Scientist: How does a binder grip a site that combines an exposed strand edge, greasy patches and acidic loops? The target is formylmethionine deformylase from Coriobacteriia, and the binder is a 68-residue minibinder.

Target sequence: MIREIITDEEILSKPCDAATAADAAIADDLVETLLASDEAVCLAANQIGETKRIVAYLNEAGRPQVMYNPRVTQKLKPYTAVEACLSRDEPTAVTRYDWVRVSYEVLVDGELVERKKKIEGNAAQAVQHMIDHCEGILV

Starting binder: GLEEAEKAIVEAFKKQKEKHRDLSNLRIKELSEDTLEISFDVRGRRFSVPIEINEEVKEGRVRIFIFI

Here is the predicted structure of the unmutated complex.
């Protein structure tokens, strides 16, 4: 189901709960919402009103990638990012890393399975931005 | 230095403008010895943020990105 983007800071500022395999419908809605947007390259579940640690982003091939419970485990190549989020009134200035290793889970046959991935560039920034959403950080 | 930071910001803005046609009116202003203000318009709204002039900024490692 394609969902509306939430601007409610009360929802967006909540630290999100760990996601489970039972949250697969939320991940499906997140992907559908991401693919329906001409502008979005990534979305966190709280942006569609679900306070679960699920994110989706478009890889370089334009294909959606879903991460359950993502966290950065290594980071390199810092830079200053000015990030303007269209769901918020004010931009943020944050330190981002051009190279990250991310630990996360994927749904395989009804169960979450751990994965690790090295991500660089724009996708790395997007994943870091989405992890901040999972923490309830207003970015 | 600051010239490199300004160049990087202008280039990043141009790249984002290709994806976001309603992005316009970039302004970079030195607020103080250690602070820049970056401002621009998105969807009729003016966005402004101060950034610290740190080593990353002085080396031109600054980017602008539009999220939803």
């Amino acid at each position: 189901m394609i969902r509306e983007i939430i601007t409610d800071e009360e929802i967006l500022s909540k630290p999100c709960d760990a996601a489970t395999a039972a949250d697969a419908a939320i991940a499906d809605d997140l992907v559908e919402t991401l693919l329906a947007s001409d502008e979005a390259v990534c979305l966190a579940a709280n942006q569609i009103g679900e306070t679960k640690r699920i994110v989706a982003y478009l890889n370089e091939a334009g294909r959606p990638q879903v991460m359950y419970n993502p966290r950065v485990t290594q980071k390199l190549k810092p830079y200053t990012a000015v990030e303007a989020c269209l769901s918020r009134d004010e931009p943020t200035a944050v330190t981002r890393y051009d190279w990250v290793r991310v630990s996360y889970e994927v749904l395989v046959d009804g169960e979450l399975v751990e994965r690790k991935k090295k991500i660089e560039g724009n996708a790395a920034q997007a994943v870091q931005h989405m992890i901040d959403h999972c923490e309830g950080i207003l970015v | 230095g600051l010239e490199e930071a300004e160049k990087a910001i202008v280039e990043a803005f141009k790249k984002q403008k290709e994806k976001h046609r309603d992005l316009s009116n970039l302004r970079i202003k030195e607020l103080s010895e250690d602070t820049l203000e970056i401002s621009f318009d998105v969807r009729g709204r003016r966005f402004s943020v101060p950034i610290e002039i740190n080593e990353e900024v002085k080396e031109g490692r600054v980017r602008i990105f539009i999220f939803i």

Colleague: The starting model pairs the binder's fourth strand with that edge through backbone hydrogen bonds, with side chains packing alongside. Every structure and effect here is computed rather than measured.

Scientist: Suppose I say that binder mutations K19->R + E59->H + R63->Q impair recognition. True?

Colleague: Not true; predicted recognition improves, and this candidate becomes the parent sequence. In the first helix, K19 has no steady contact, whereas R19 hydrogen-bonds to the backbone of target E39 and touches target V41. Position 59 has no steady contact either way. Q63 keeps the strand pairing but gives up a salt bridge to target D98. The new helix contacts may help, but no mutation is tested alone.

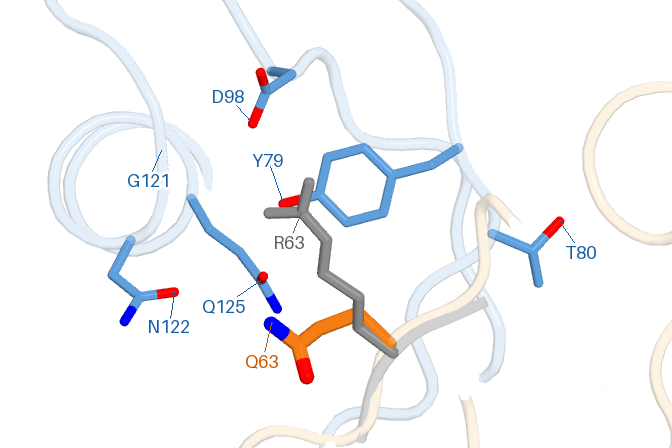
R63->Q near target Y79, T80 and D98, with the old side chain gray, the new one orange and target residues blue. Each close-up shows one of several predicted models, with close polar atoms joined by dashes; some don't hold up in repeat predictions, and the text doesn't count them.

Scientist: Which way does affinity move with I66->W?

Colleague: Downward, in the prediction. This fourth-strand side chain leaves target L86 for A84 and P91, and binder R45 loses its salt bridge to target D89. The bulky indole may disturb its neighbours.

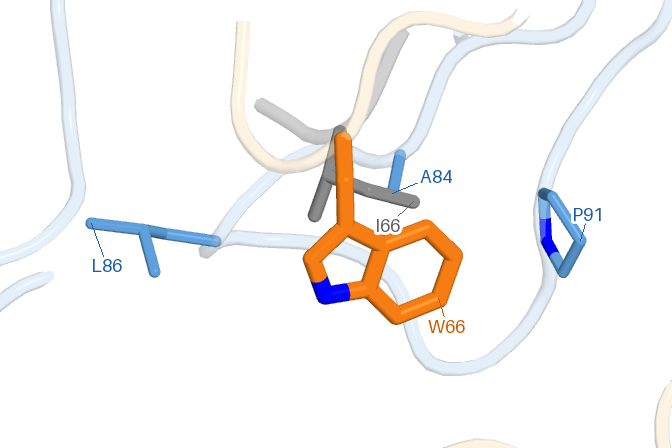
I66->W beside target A84, L86 and P91.

Scientist: What is the expected outcome of F67->H?

Colleague: Probably diminished binding. F67, late in the fourth strand, nestles among target C42, E83, Q125, A126 and H129. Histidine adds a hydrogen bond to Q125 but loses E83 and A126, suggesting that a polar bond cannot replace snug packing here.

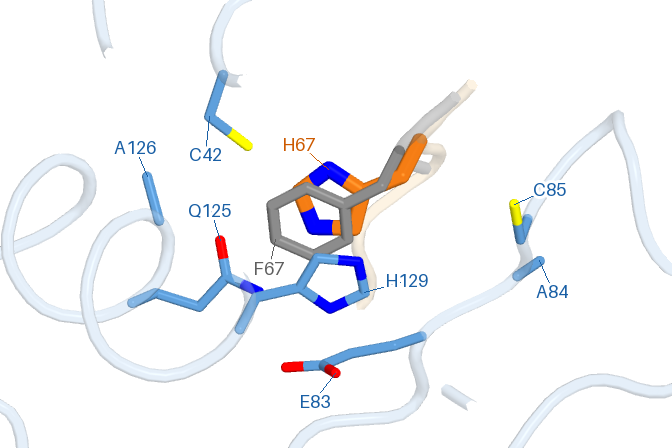
F67->H among target C42, E83, Q125, A126 and H129.

Scientist: Is I68->N favourable for binding?

Colleague: It is predicted to be neutral, so the parent sequence stays. The terminal isoleucine touches target I5 and A40, and its backbone hydrogen-bonds to target Q47. Asparagine keeps only A40, so the other contacts appear dispensable.

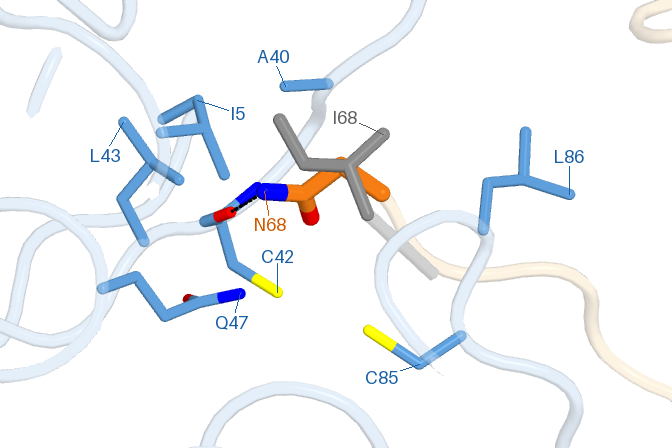
I68->N near target I5, A40 and Q47.

Scientist: Does F65->N weaken or strengthen the association?

Colleague: It greatly weakens the modelled association. F65 rests against target V41, N122 and Q125. Asparagine preserves the strand pairing and hydrogen-bonds to Q125, but loses V41 and N122. The ring's broad nonpolar surface is probably what matters.

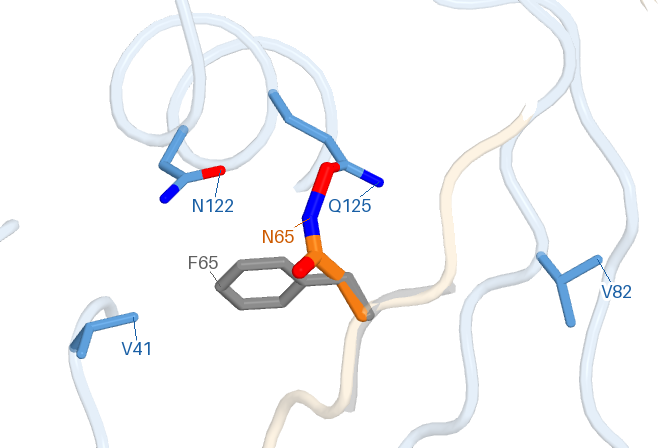
F65->N facing target V41, N122 and Q125.

Scientist: Is it true that F67->W would impair recognition?

Colleague: True, and the predicted loss is large. Tryptophan keeps phenylalanine's contacts and adds a hydrogen bond to target H129, while binder F65 loses target V41. The contacts hardly explain so large a drop; the bigger ring may crowd the pocket.

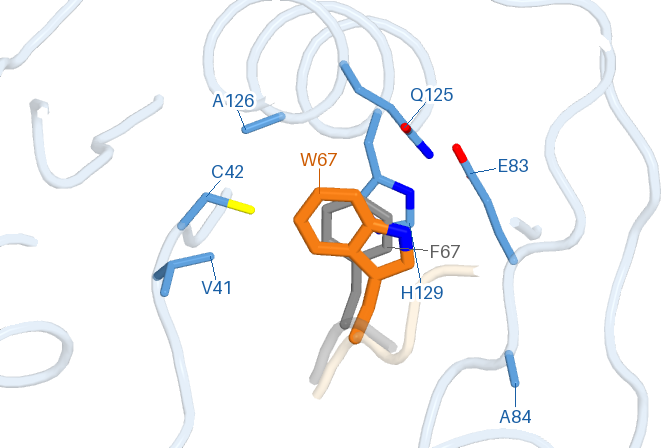
F67->W among target V41, C42, Q125 and H129.

Scientist: Where does affinity go with F47->W?

Colleague: Predicted affinity stays about level, and the mutation is not kept. In the third strand, F47 lies against target D89, E90 and P91. Tryptophan also reaches target A84, with no evident benefit.

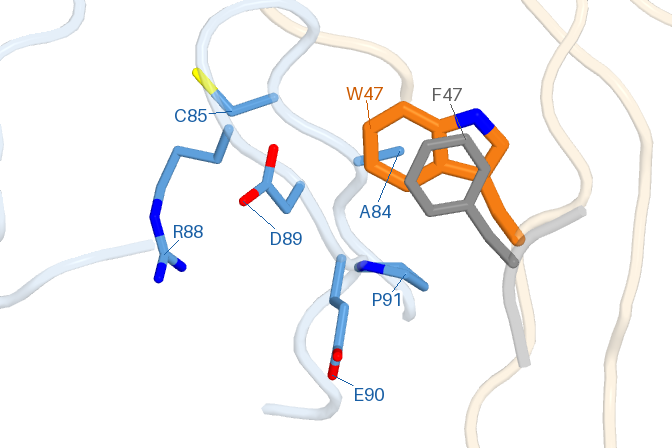
F47->W beside target A84, D89, E90 and P91.

Scientist: What should I expect from V62->S?

Colleague: Probably much poorer binding. V62, on the fourth strand, leans on target T80. With serine, the binder cannot be placed reliably, so new contacts are unknown. Valine favours strands, and it may support both the fold and the pairing.

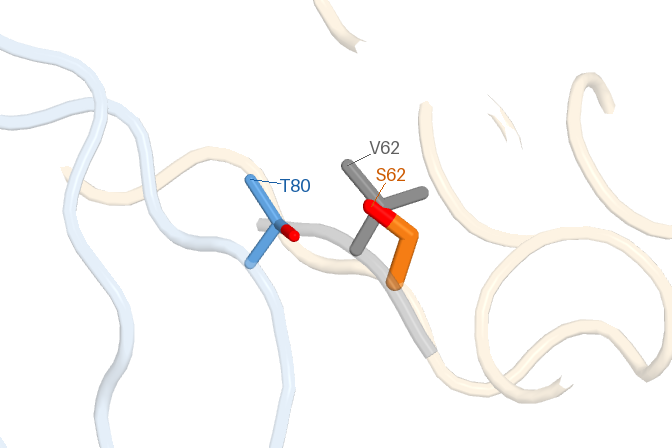
V62->S next to target T80.

Scientist: Would I38->E + R45->K + I68->V be favourable?

Colleague: No, the prediction is strongly unfavourable. I38, in the second strand, only grazes target V82, while glutamate brings a charge against it. K45 keeps the salt bridge to target D89 but loses arginine's hydrogen bond to that backbone. V68 retains the terminal contacts and adds target E39. Binder I51 and V62 both leave target T80. Burying a charge could be costly, but the blame cannot be divided.

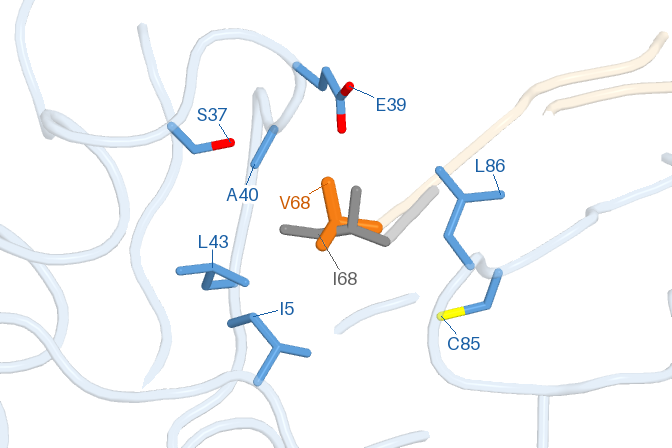
I68->V near target I5, E39 and A40.

Scientist: Does F47->E tighten or loosen the association?

Colleague: Neither, in the model, so F47 stays. Glutamate loses target D89 and E90 but still touches P91. Apparently this position does not need an aromatic ring.

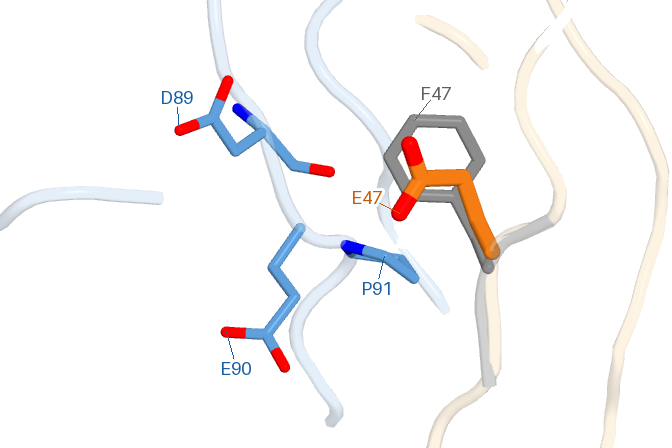
F47->E beside target D89, E90 and P91.

Scientist: R19->L + F65->N + F67->I would impair recognition. True?

Colleague: True; predicted recognition falls sharply. L19 loses target E39 and V41, N65 loses target V41 and N122, and I67 loses target C42 and A126. Positions 65 and 67 also shed one backbone hydrogen bond each. F65->N is very damaging alone, so the cost of the other mutations is unclear.

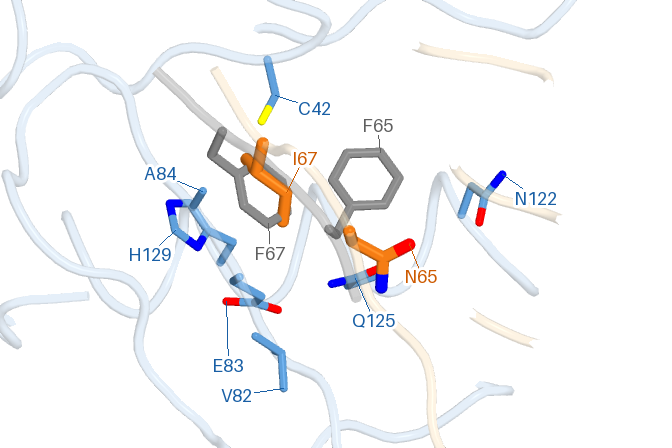
F67->I + F65->N among target C42, N122, Q125 and H129.

Scientist: In which direction does R61->M + I64->E + F65->Q move affinity?

Colleague: Far downward, by prediction. In the parent sequence, loop residue R61 touches target Y79 and pairs with T80, I64 brushes target V82, and F65 covers its patch. The candidate has no dependable docking arrangement. Losing the ring plausibly contributes, though these mutations are not separated.

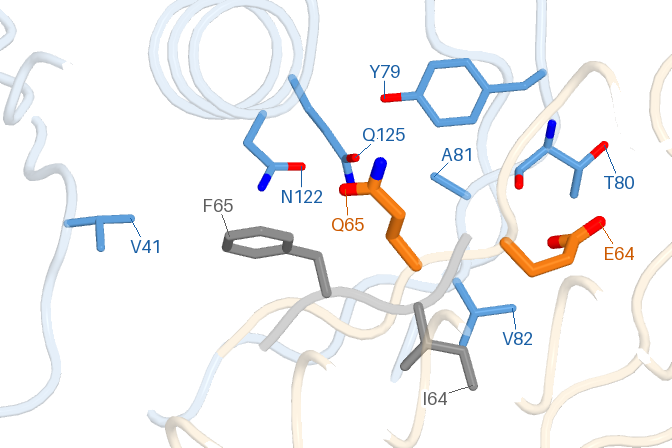
F65->Q + I64->E laid onto the parent sequence's pose, near target V41, V82, N122 and Q125.

Scientist: What is the likely result of V57->S + F67->L + I68->W?

Colleague: Greatly diminished binding is expected. V57, in the second helix, just reaches target T80, F67 fills its pocket, and I68 meets target I5 and A40. The candidate's placement is too uncertain to read new contacts or single out a cause.

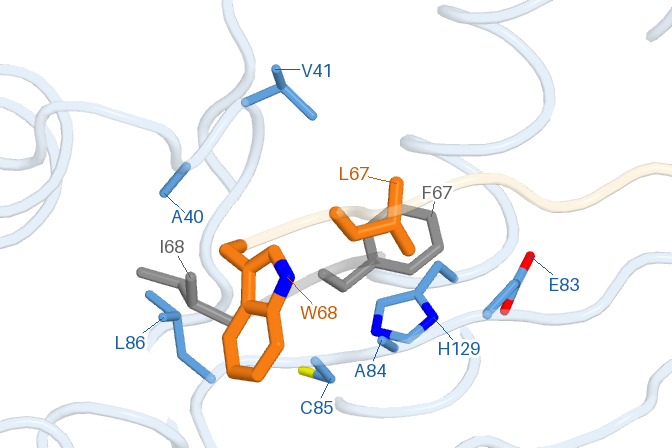
F67->L + I68->W near target A40, E83, L86 and H129.

Scientist: Is F67->N a favourable change?

Colleague: No, it is computed to be unfavourable. Asparagine keeps the strand pairing and hydrogen-bonds to the backbone of target V41 and C42, but abandons the ring's packing. Binder F65 picks up target C42, E83 and A126, which may partly compensate.

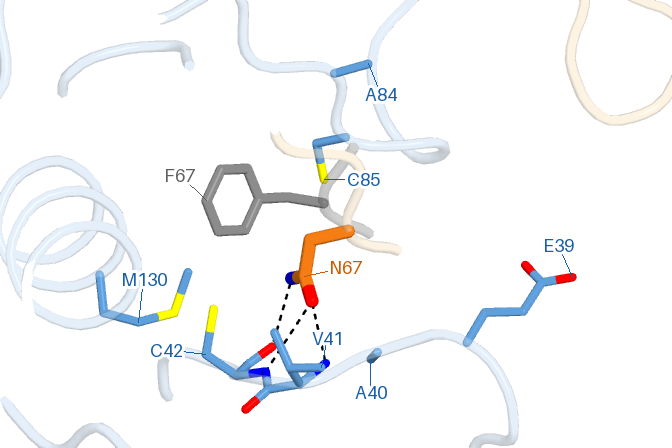
F67->N beside target A40, V41 and C42.

Scientist: Does F47->M weaken or strengthen the association?

Colleague: It strengthens the predicted association, and this candidate becomes the parent sequence. Methionine drops target D89 and E90 and keeps P91. Glutamate does the same without a gain, so contacts alone do not explain it. A flexible, uncharged chain may suit a proline in an acidic loop.

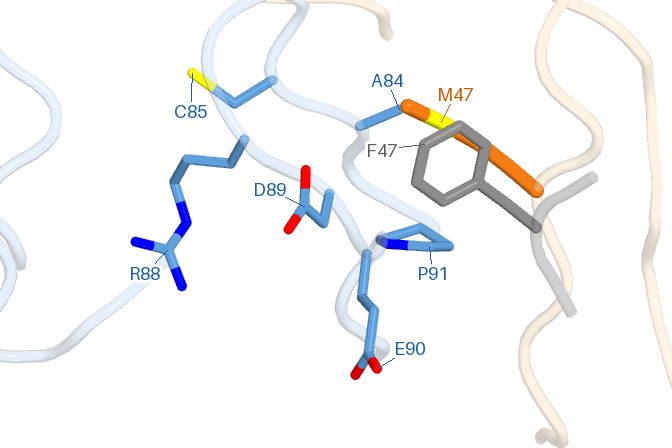
F47->M beside target D89, E90 and P91.

Scientist: Would it be true to say R61->E impairs recognition?

Colleague: Yes, modelled recognition is impaired. Both residues touch target Y79 and pair with the backbone of T80, so the contacts give no reason. Added negative charge may be unwelcome on this acidic target, although position 47 tolerates it.

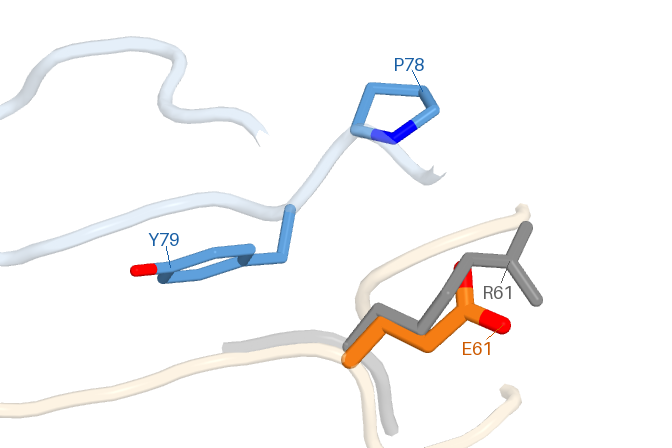
R61->E near target P78 and Y79.

Scientist: How does affinity shift with I68->P?

Colleague: Downward, the model says. In this parent sequence, I68 touches target I5, E39, A40, L43 and L86. Proline keeps A40, L43 and the hydrogen bond to target Q47. Since asparagine sheds contacts harmlessly in the earlier parent sequence, proline's rigid backbone may be the problem.

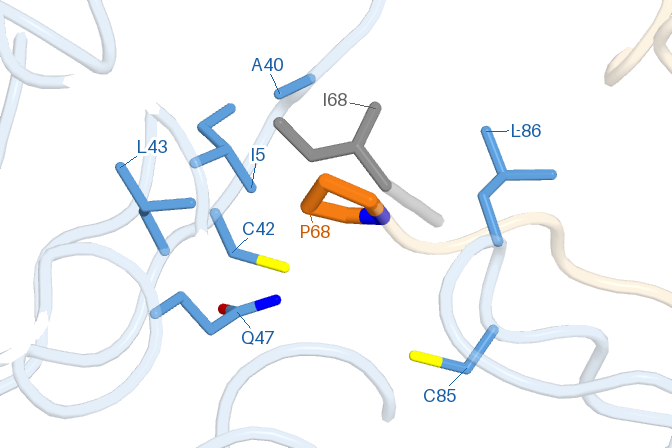
I68->P near target A40, L43 and Q47.

Scientist: Which design is best overall?

Colleague: The one carrying K19->R + F47->M + E59->H + R63->Q. It is predicted to bind far better than the start, with a confidently modelled interface.

Final binder: GLEEAEKAIVEAFKKQKERHRDLSNLRIKELSEDTLEISFDVRGRRMSVPIEINEEVKHGRVQIFIFI

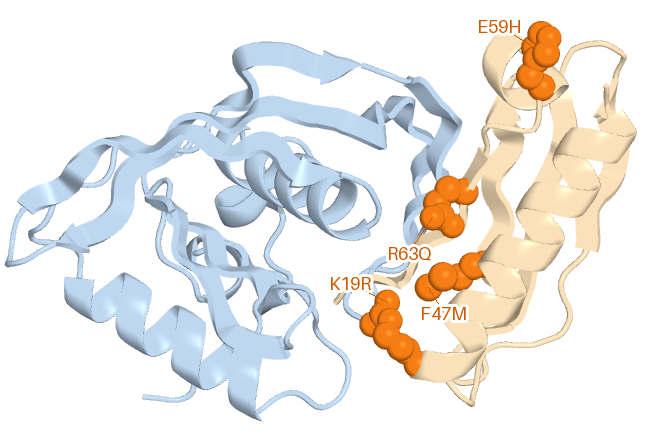
The final complex, with the target pale blue, the binder pale orange and side chains that differ from the start as orange spheres.

Scientist: So what does this target want from a binder?

Colleague: The predictions favour a strand paired with target T80, V82, A84 and L86, carrying valine at binder position 62 and phenylalanines at 65 and 67. At 47 they prefer methionine against target P91. Arginine does better than glutamate at 61, while binder R19, H59 and Q63 are supported only as a group. Position 68 accepts isoleucine or asparagine.

They disfavour small polar side chains at 62 and 65, tryptophan at 66, proline at 68, and either larger or more polar replacements at 67. At the two phenylalanine sites, added hydrogen bonds do not appear to make up for a ring that fits.